# Minibinder variants against human guanine nucleotide-binding protein G(T) subunit gamma-T1

Target sequence: PVINIEDLTEKDKLKMEVDQLKKEVTLERMLVSKCCEEVRDYVEERSGEDPLVKGIPEDKNPFKELKGGC

Starting binder: PSEARRMKILIAIYLSRLRRASSAEEVISILEDMADDIRREGLSERLARMLEENAAIVARRARDWREFRDLLINGFSEVLQ

Computed backbone of the complex, before any changes:
Amino acid sequence: PVINIEDLTEKDKLKMEVDQLKKEVTLERMLVSKCCEEVRDYVEERSGEDPLVKGIPEDKNPFKELKGGC
Amino acid sequence: PSEARRMKILIAIYLSRLRRASSAEEVISILEDMADDIRREGLSERLARMLEENAAIVARRARDWREFRDLLINGFSEVLQ
Repeated sequence: PVINIEDLTEKDKLKMEVDQLKKEVTLERMLVSKCCEEVRDYVEERSGEDPLVKGIPEDKNPFKELKGGC
Repeated sequence: PSEARRMKILIAIYLSRLRRASSAEEVISILEDMADDIRREGLSERLARMLEENAAIVARRARDWREFRDLLINGFSEVLQ
């Protein structure tokens, strides 16, 4: 089969479309990941405000004696 | 409860639904419902808008809904850790 100019042009056109779609999908994946990062940052900013956040802070209350006991 | 705790509760609810989602339509609904709840709780208009934008992305790329679902599952799971 002989490759003619029309076939080459159409192949180039398809390649450009594939490259554009790849870029679009990459950007969309980044936007979704960015949303997750923003949610994480939102929570961390509000959770990290407590320097005792290493877990549940005991804050030295009498409950350290296991209030309710048993 | 603190804003962080209320947001984590919402994340846990919607993460559970995301793990069970079996279609693009379910993922879209989950994201829109989550945005509505975030607004209802008064937590963040910006995050609600981002979730709606993500729902629009899934709607435009419905064939790739599993990839987007997986990104969301992984990201939200990290928030709860």

All structures and changes in binding described here are computed, not measured.

## Helix 1 and helix 3

The K8V mutant is predicted to be indistinguishable from the template, meaning the best design so far, which here is the starting binder. In binder helix 1, Lys8 rests against target Val43, and valine keeps that contact while adding target Val53. A nonpolar surface appears to serve as well as the lysine. Only improvements are carried forward, so Lys8 stays.

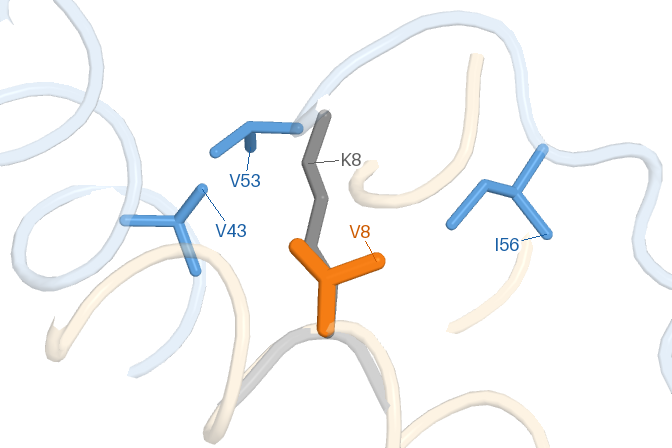
K8V with target Val43, Val53 and Ile56, the old binder laid onto the new pose; the old side chain is gray, the new one orange and target residues blue. Dashes in these pictures mark polar contacts in a single prediction; the text counts only contacts that most of the models share.

Next to the template, the I57V mutant is predicted to bind worse. Ile57 in binder helix 3 touches target Glu28 and Leu31, whereas valine, one carbon shorter, reaches only Glu28. The lost hydrophobic contact with Leu31 is a likely cause.

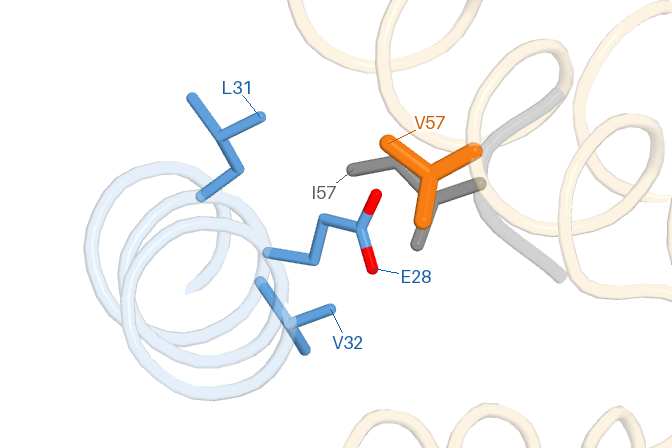
I57V with target Glu28, Leu31 and Val32.

For modelled binding, M50R is inconsequential. Met50 in binder helix 3 lies across target Lys34, Cys35 and Glu38. Arginine stays against Cys35 and Glu38 and forms a salt bridge with the latter, but brings its positive charge close to Lys34. The attraction and repulsion may cancel.

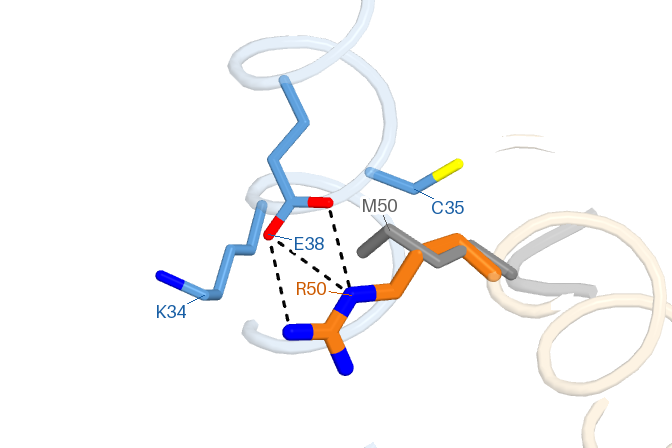
M50R with target Lys34, Cys35 and Glu38.

## Helices 3 and 4 and the loop before them

When M50R and L71Q enter the binder together, predicted affinity falls. Binder Arg50 again pairs with target Glu38 near Lys34. In binder helix 4, Leu71 lies against target Arg29 and Val32; glutamine keeps the Val32 contact but trades packing against Arg29 for a hydrogen bond to its backbone. Since M50R alone is neutral, L71Q is the likelier cause, perhaps because a polar amide replaces hydrophobic surface.

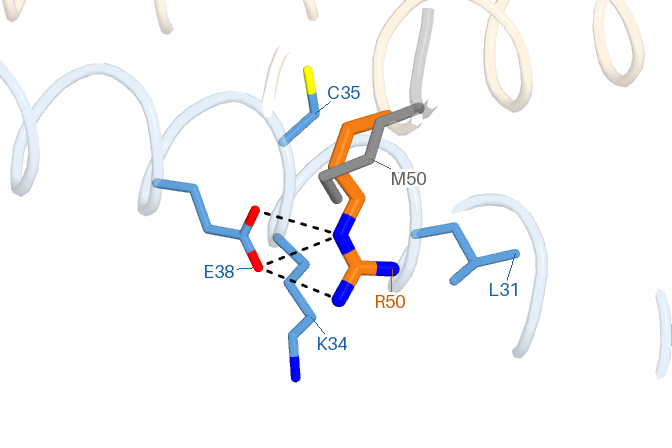
M50R with target Leu31, Lys34, Cys35 and Glu38.

Should F68Q be made, recognition of the target is expected to deteriorate sharply. Phe68 in binder helix 4 sits among target Glu28, Arg29 and Val32. The mutant cannot be placed reliably on the target, so its contacts are unknown. The aromatic ring probably supplies packing that a smaller, polar side chain cannot replace.

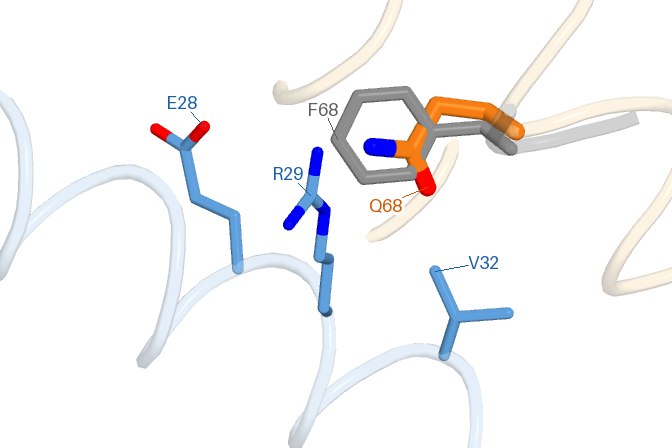
F68Q with target Glu28, Arg29 and Val32.

L43M comes out as probably indistinguishable from the template in computed binding. Leu43, in the binder loop before helix 3, hydrogen-bonds through its backbone to target Tyr42, while methionine leans against that residue instead. Nearby, binder Glu3 gains a hydrogen bond to target Tyr42 but loses its salt bridge with target Arg46. The exchanges appear to balance.

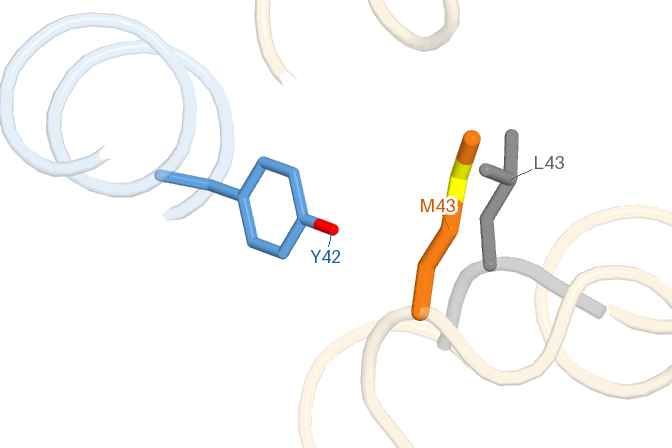
L43M with target Tyr42.

Compared with the template, the I57H mutant is predicted to bind equally well. Histidine preserves the isoleucine's contacts with target Glu28 and Leu31, reaches Leu27 and hydrogen-bonds to Glu28. Together with the valine result, this suggests that reaching Leu31 matters more than adding contacts around it, although the salt bridge from binder Arg46 to target Glu38 is also lost here.

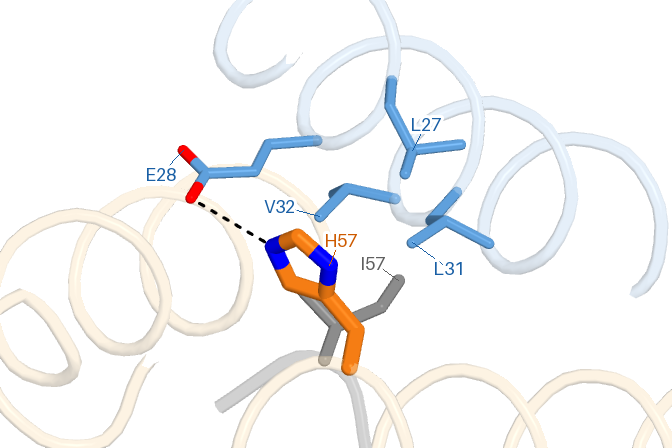
I57H with target Leu27, Glu28, Leu31 and Val32.

For predicted binding, the combination of I57Y and L72I makes no appreciable difference. Binder Tyr57, like histidine, touches target Leu27, Glu28 and Leu31 and hydrogen-bonds to Glu28. In binder helix 4, Ile72 meets target Val32 as leucine does. Both positions seem tolerant when their original contacts survive, though neither substitution is tested alone.

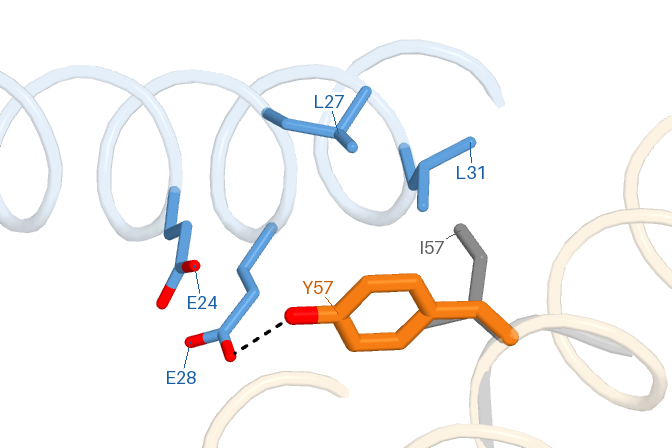
I57Y with target Glu24, Leu27, Glu28 and Leu31, the old binder laid onto the new pose.

## The amino terminus and the face of helix 3

With P1S in the binder, predicted affinity rises. Pro1 has no stable contact with the target, whereas Ser1 forms a backbone-to-backbone hydrogen bond with target Arg46. Because the bond does not involve the serine hydroxyl, the benefit may come from freeing the terminus of the proline ring. This mutant becomes the template.

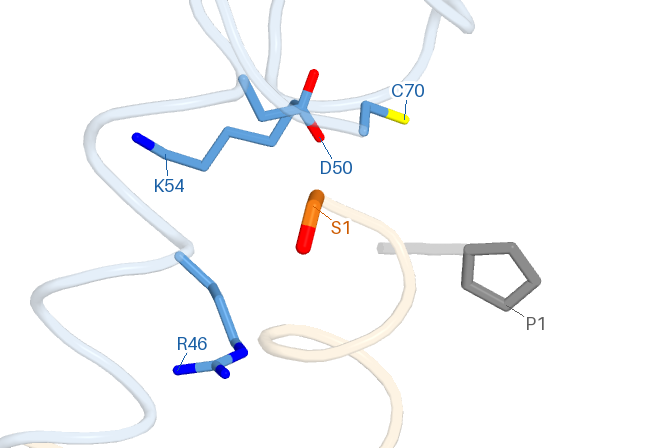
P1S with target Arg46, Asp50, Lys54 and Cys70, the old binder laid onto the new pose.

If L51F is made, recognition is expected to continue unaltered. Leu51 in binder helix 3 touches target Cys35, and phenylalanine extends to Val39 as well. There appears to be room for the ring, but the added contact brings no clear benefit, and Leu51 stays.

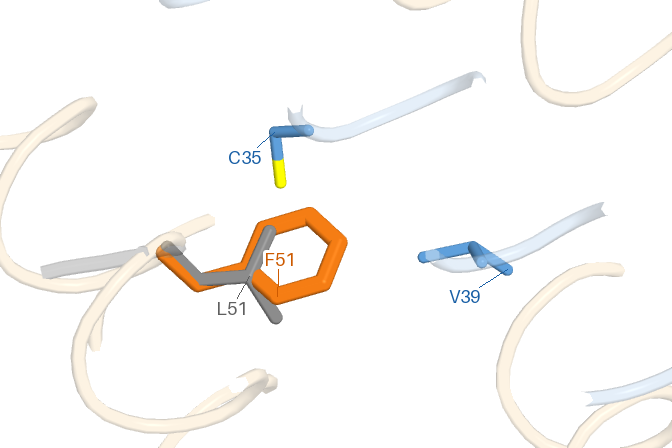
L51F with target Cys35 and Val39, the old binder laid onto the new pose.

L47I is rated as probably level with the template in predicted affinity. At this position in binder helix 3, leucine and isoleucine both nestle against target Glu38, Val39 and Tyr42. The site seems indifferent to where a hydrophobic side chain of this size branches.

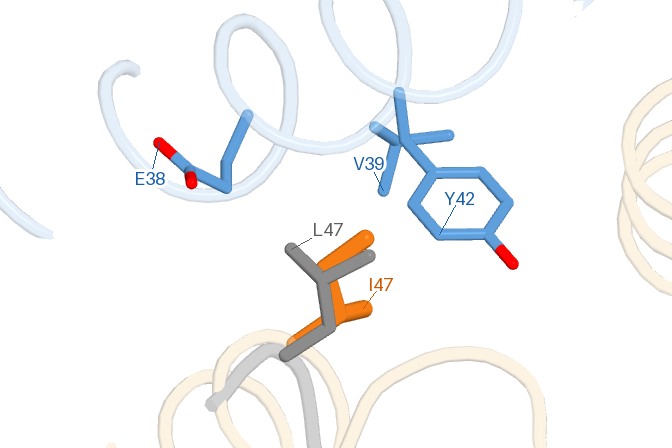
L47I with target Glu38, Val39 and Tyr42.

## Helices 1 and 4 and the amino terminus

Beside the template, the mutant carrying A4T and G75L is predicted to bind far worse. Ala4 in binder helix 1 fits against target Val43 and Arg46, and Gly75 in binder helix 4 only grazes target Cys36. No dependable bound structure emerges for the mutant. Both substitutions enlarge small residues facing the target, so crowding is plausible, but neither can be singled out.

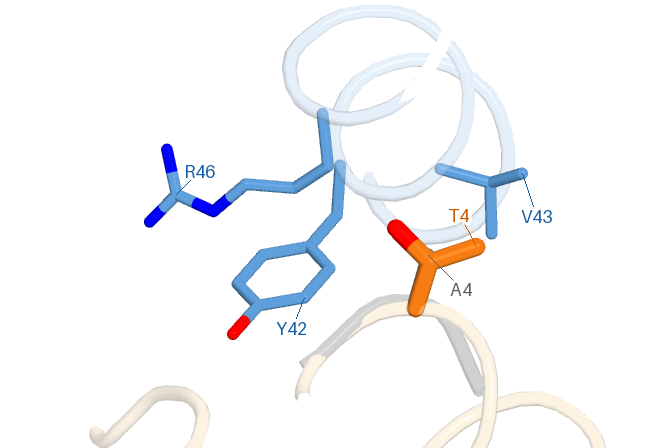
A4T with target Tyr42, Val43 and Arg46, the old binder laid onto the new pose.

For computed binding, S1W is harmful. Tryptophan gives up the backbone hydrogen bond between binder Ser1 and target Arg46 and settles against target Leu66, while binder Ser2 gains a hydrogen bond to target Asp50. The bulky ring may draw the terminus into a less favorable arrangement. Ser1 is retained.

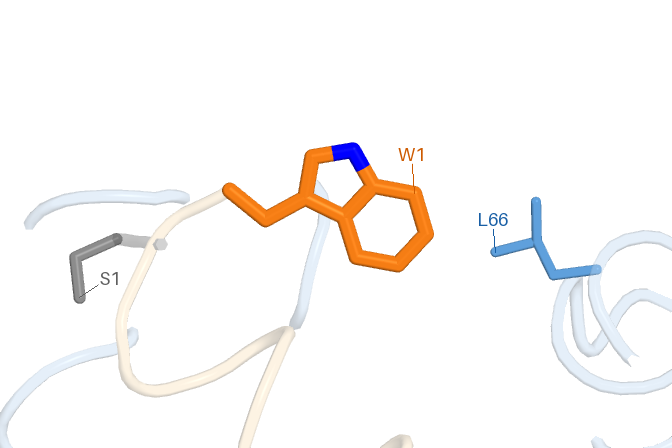
S1W with target Leu66, the old binder laid onto the new pose.

When S77R is introduced, predicted affinity holds. Neither serine nor arginine at this position in binder helix 4 makes lasting contact with the target, which probably explains why the added size and charge matter little.

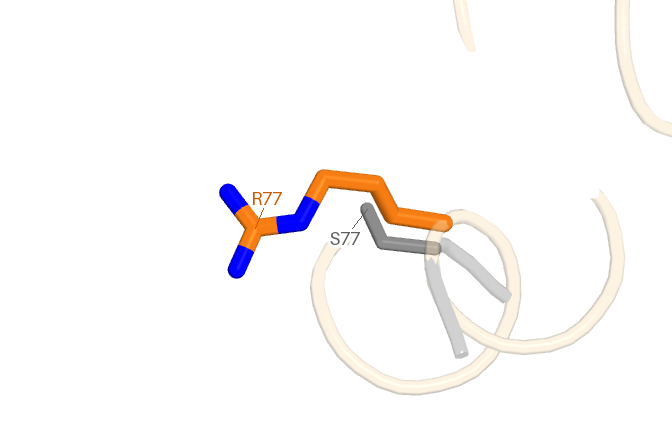
S77R, with no target residue close enough to be drawn.

Should E67D and L71I be made together, recognition is expected to improve. In binder helix 4, Asp67 preserves the glutamate's packing and salt bridge with target Arg29. Binder Ile71 keeps the leucine's contacts with target Arg29 and Val32 and adds Ser33. The broader packing may help, as may a shorter, less flexible acid, but their contributions cannot be separated. Both substitutions join Ser1 in the template.

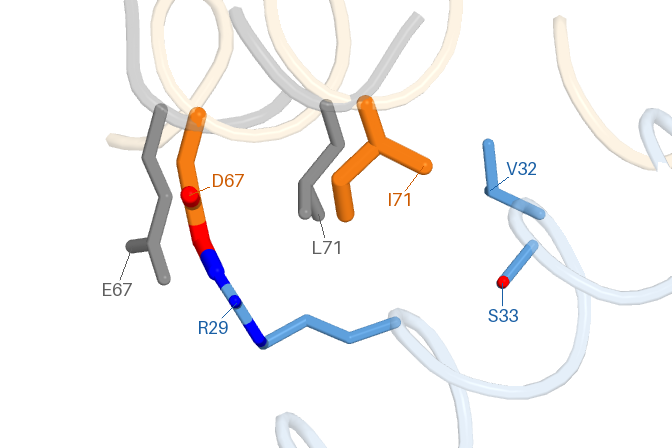
L71I and E67D with target Arg29, Val32 and Ser33.

## Helices 1 and 3 and the loop before helix 4

The pair E3D and A62P registers as probably indistinguishable from the template in modelled binding. Glu3 in binder helix 1 touches target Tyr42 and forms a salt bridge with target Arg46; the shorter aspartate keeps only Tyr42. Binder loop position 62 makes no persistent contact as alanine or proline. The backbone bond from binder Ser1 to target Arg46 also disappears. The contacts do not explain why these losses carry no apparent cost.

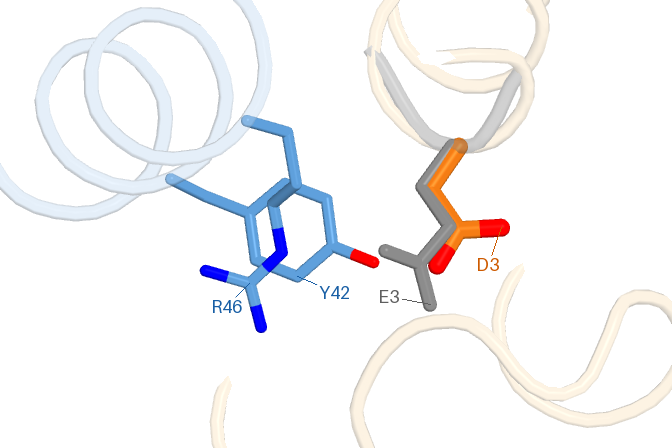
E3D with target Tyr42 and Arg46, the old binder laid onto the new pose.

Relative to the template, the D64L mutant is predicted to bind better. Asp64, in the binder loop before helix 4, merely brushes target Val25, whereas leucine packs against it. A hydrophobic side chain probably suits this valine better than a carboxylate, which is costly to remove from water. Leu64 is carried forward.

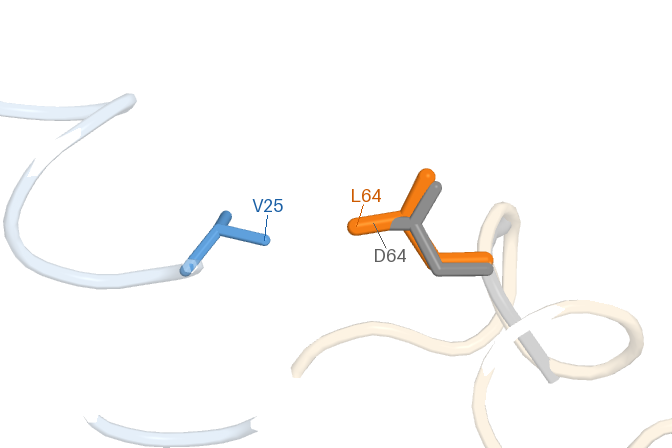
D64L with target Val25.

For predicted binding, A4E combined with N54W is severely harmful. In the template, binder Ala4 adjoins target Val43 and Arg46, and Asn54 in binder helix 3 adjoins target Val32 and Cys35. The mutant yields no trustworthy placement on the target. Either larger side chain could obstruct close approach of the helices. Both mutants that enlarge Ala4 fare far worse, but each carries another substitution, so its role remains uncertain.

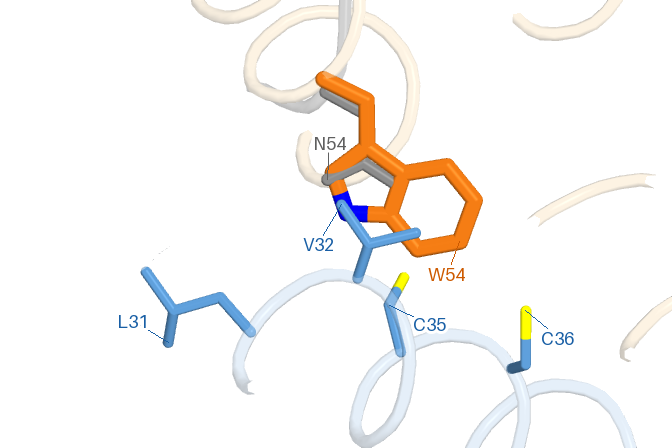
N54W with target Leu31, Val32, Cys35 and Cys36.

## The whole interface

The best design carries P1S, D64L, E67D and L71I. It is predicted to bind far better than the starting binder, and its interface is modelled with confidence.

Final binder: SSEARRMKILIAIYLSRLRRASSAEEVISILEDMADDIRREGLSERLARMLEENAAIVARRARLWRDFRDILINGFSEVLQ

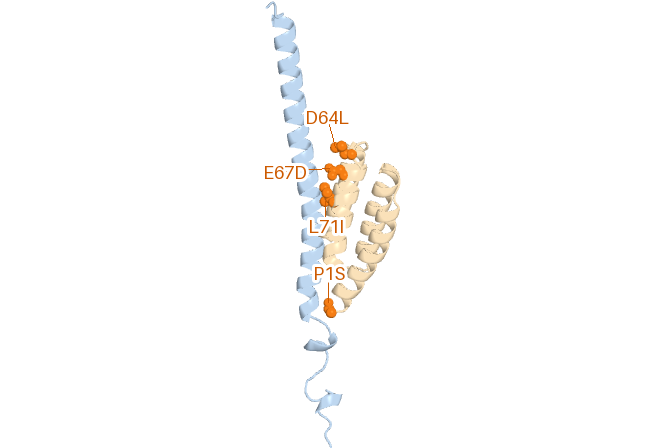
The final complex, with the target pale blue, the binder pale orange and side chains that differ from the start as orange spheres.

The predictions favor a largely hydrophobic binder face along the target's helical surface from Val25 to Val43. At one end, they favor aromatic Phe68 and aliphatic Ile71 against target Arg29 and Val32, with Leu64 on target Val25. Binder position 57 needs enough reach to meet target Leu31, which isoleucine, histidine and tyrosine all provide. Further along, binder Met7, Ile11, Leu47, Met50, Leu51, Phe76 and Val79 cover the stretch from target Cys35 to Val43, and other hydrophobic residues are tolerated at positions 47 and 51.

Around this face, the favored design has serine at position 1 and complementary charges: binder Asp67 with target Arg29, binder Arg61 with target Glu24 and Glu28, binder Arg46 with target Glu38, and binder Glu3 with target Arg46, though this last pair appears dispensable. Extra contacts alone often leave predicted binding unchanged. The predictions disfavor glutamine at binder position 68 and probably at 71, valine at 57 and tryptophan at 1. On the evidence of paired substitutions only, they also argue against added bulk at positions 4, 54 and 75.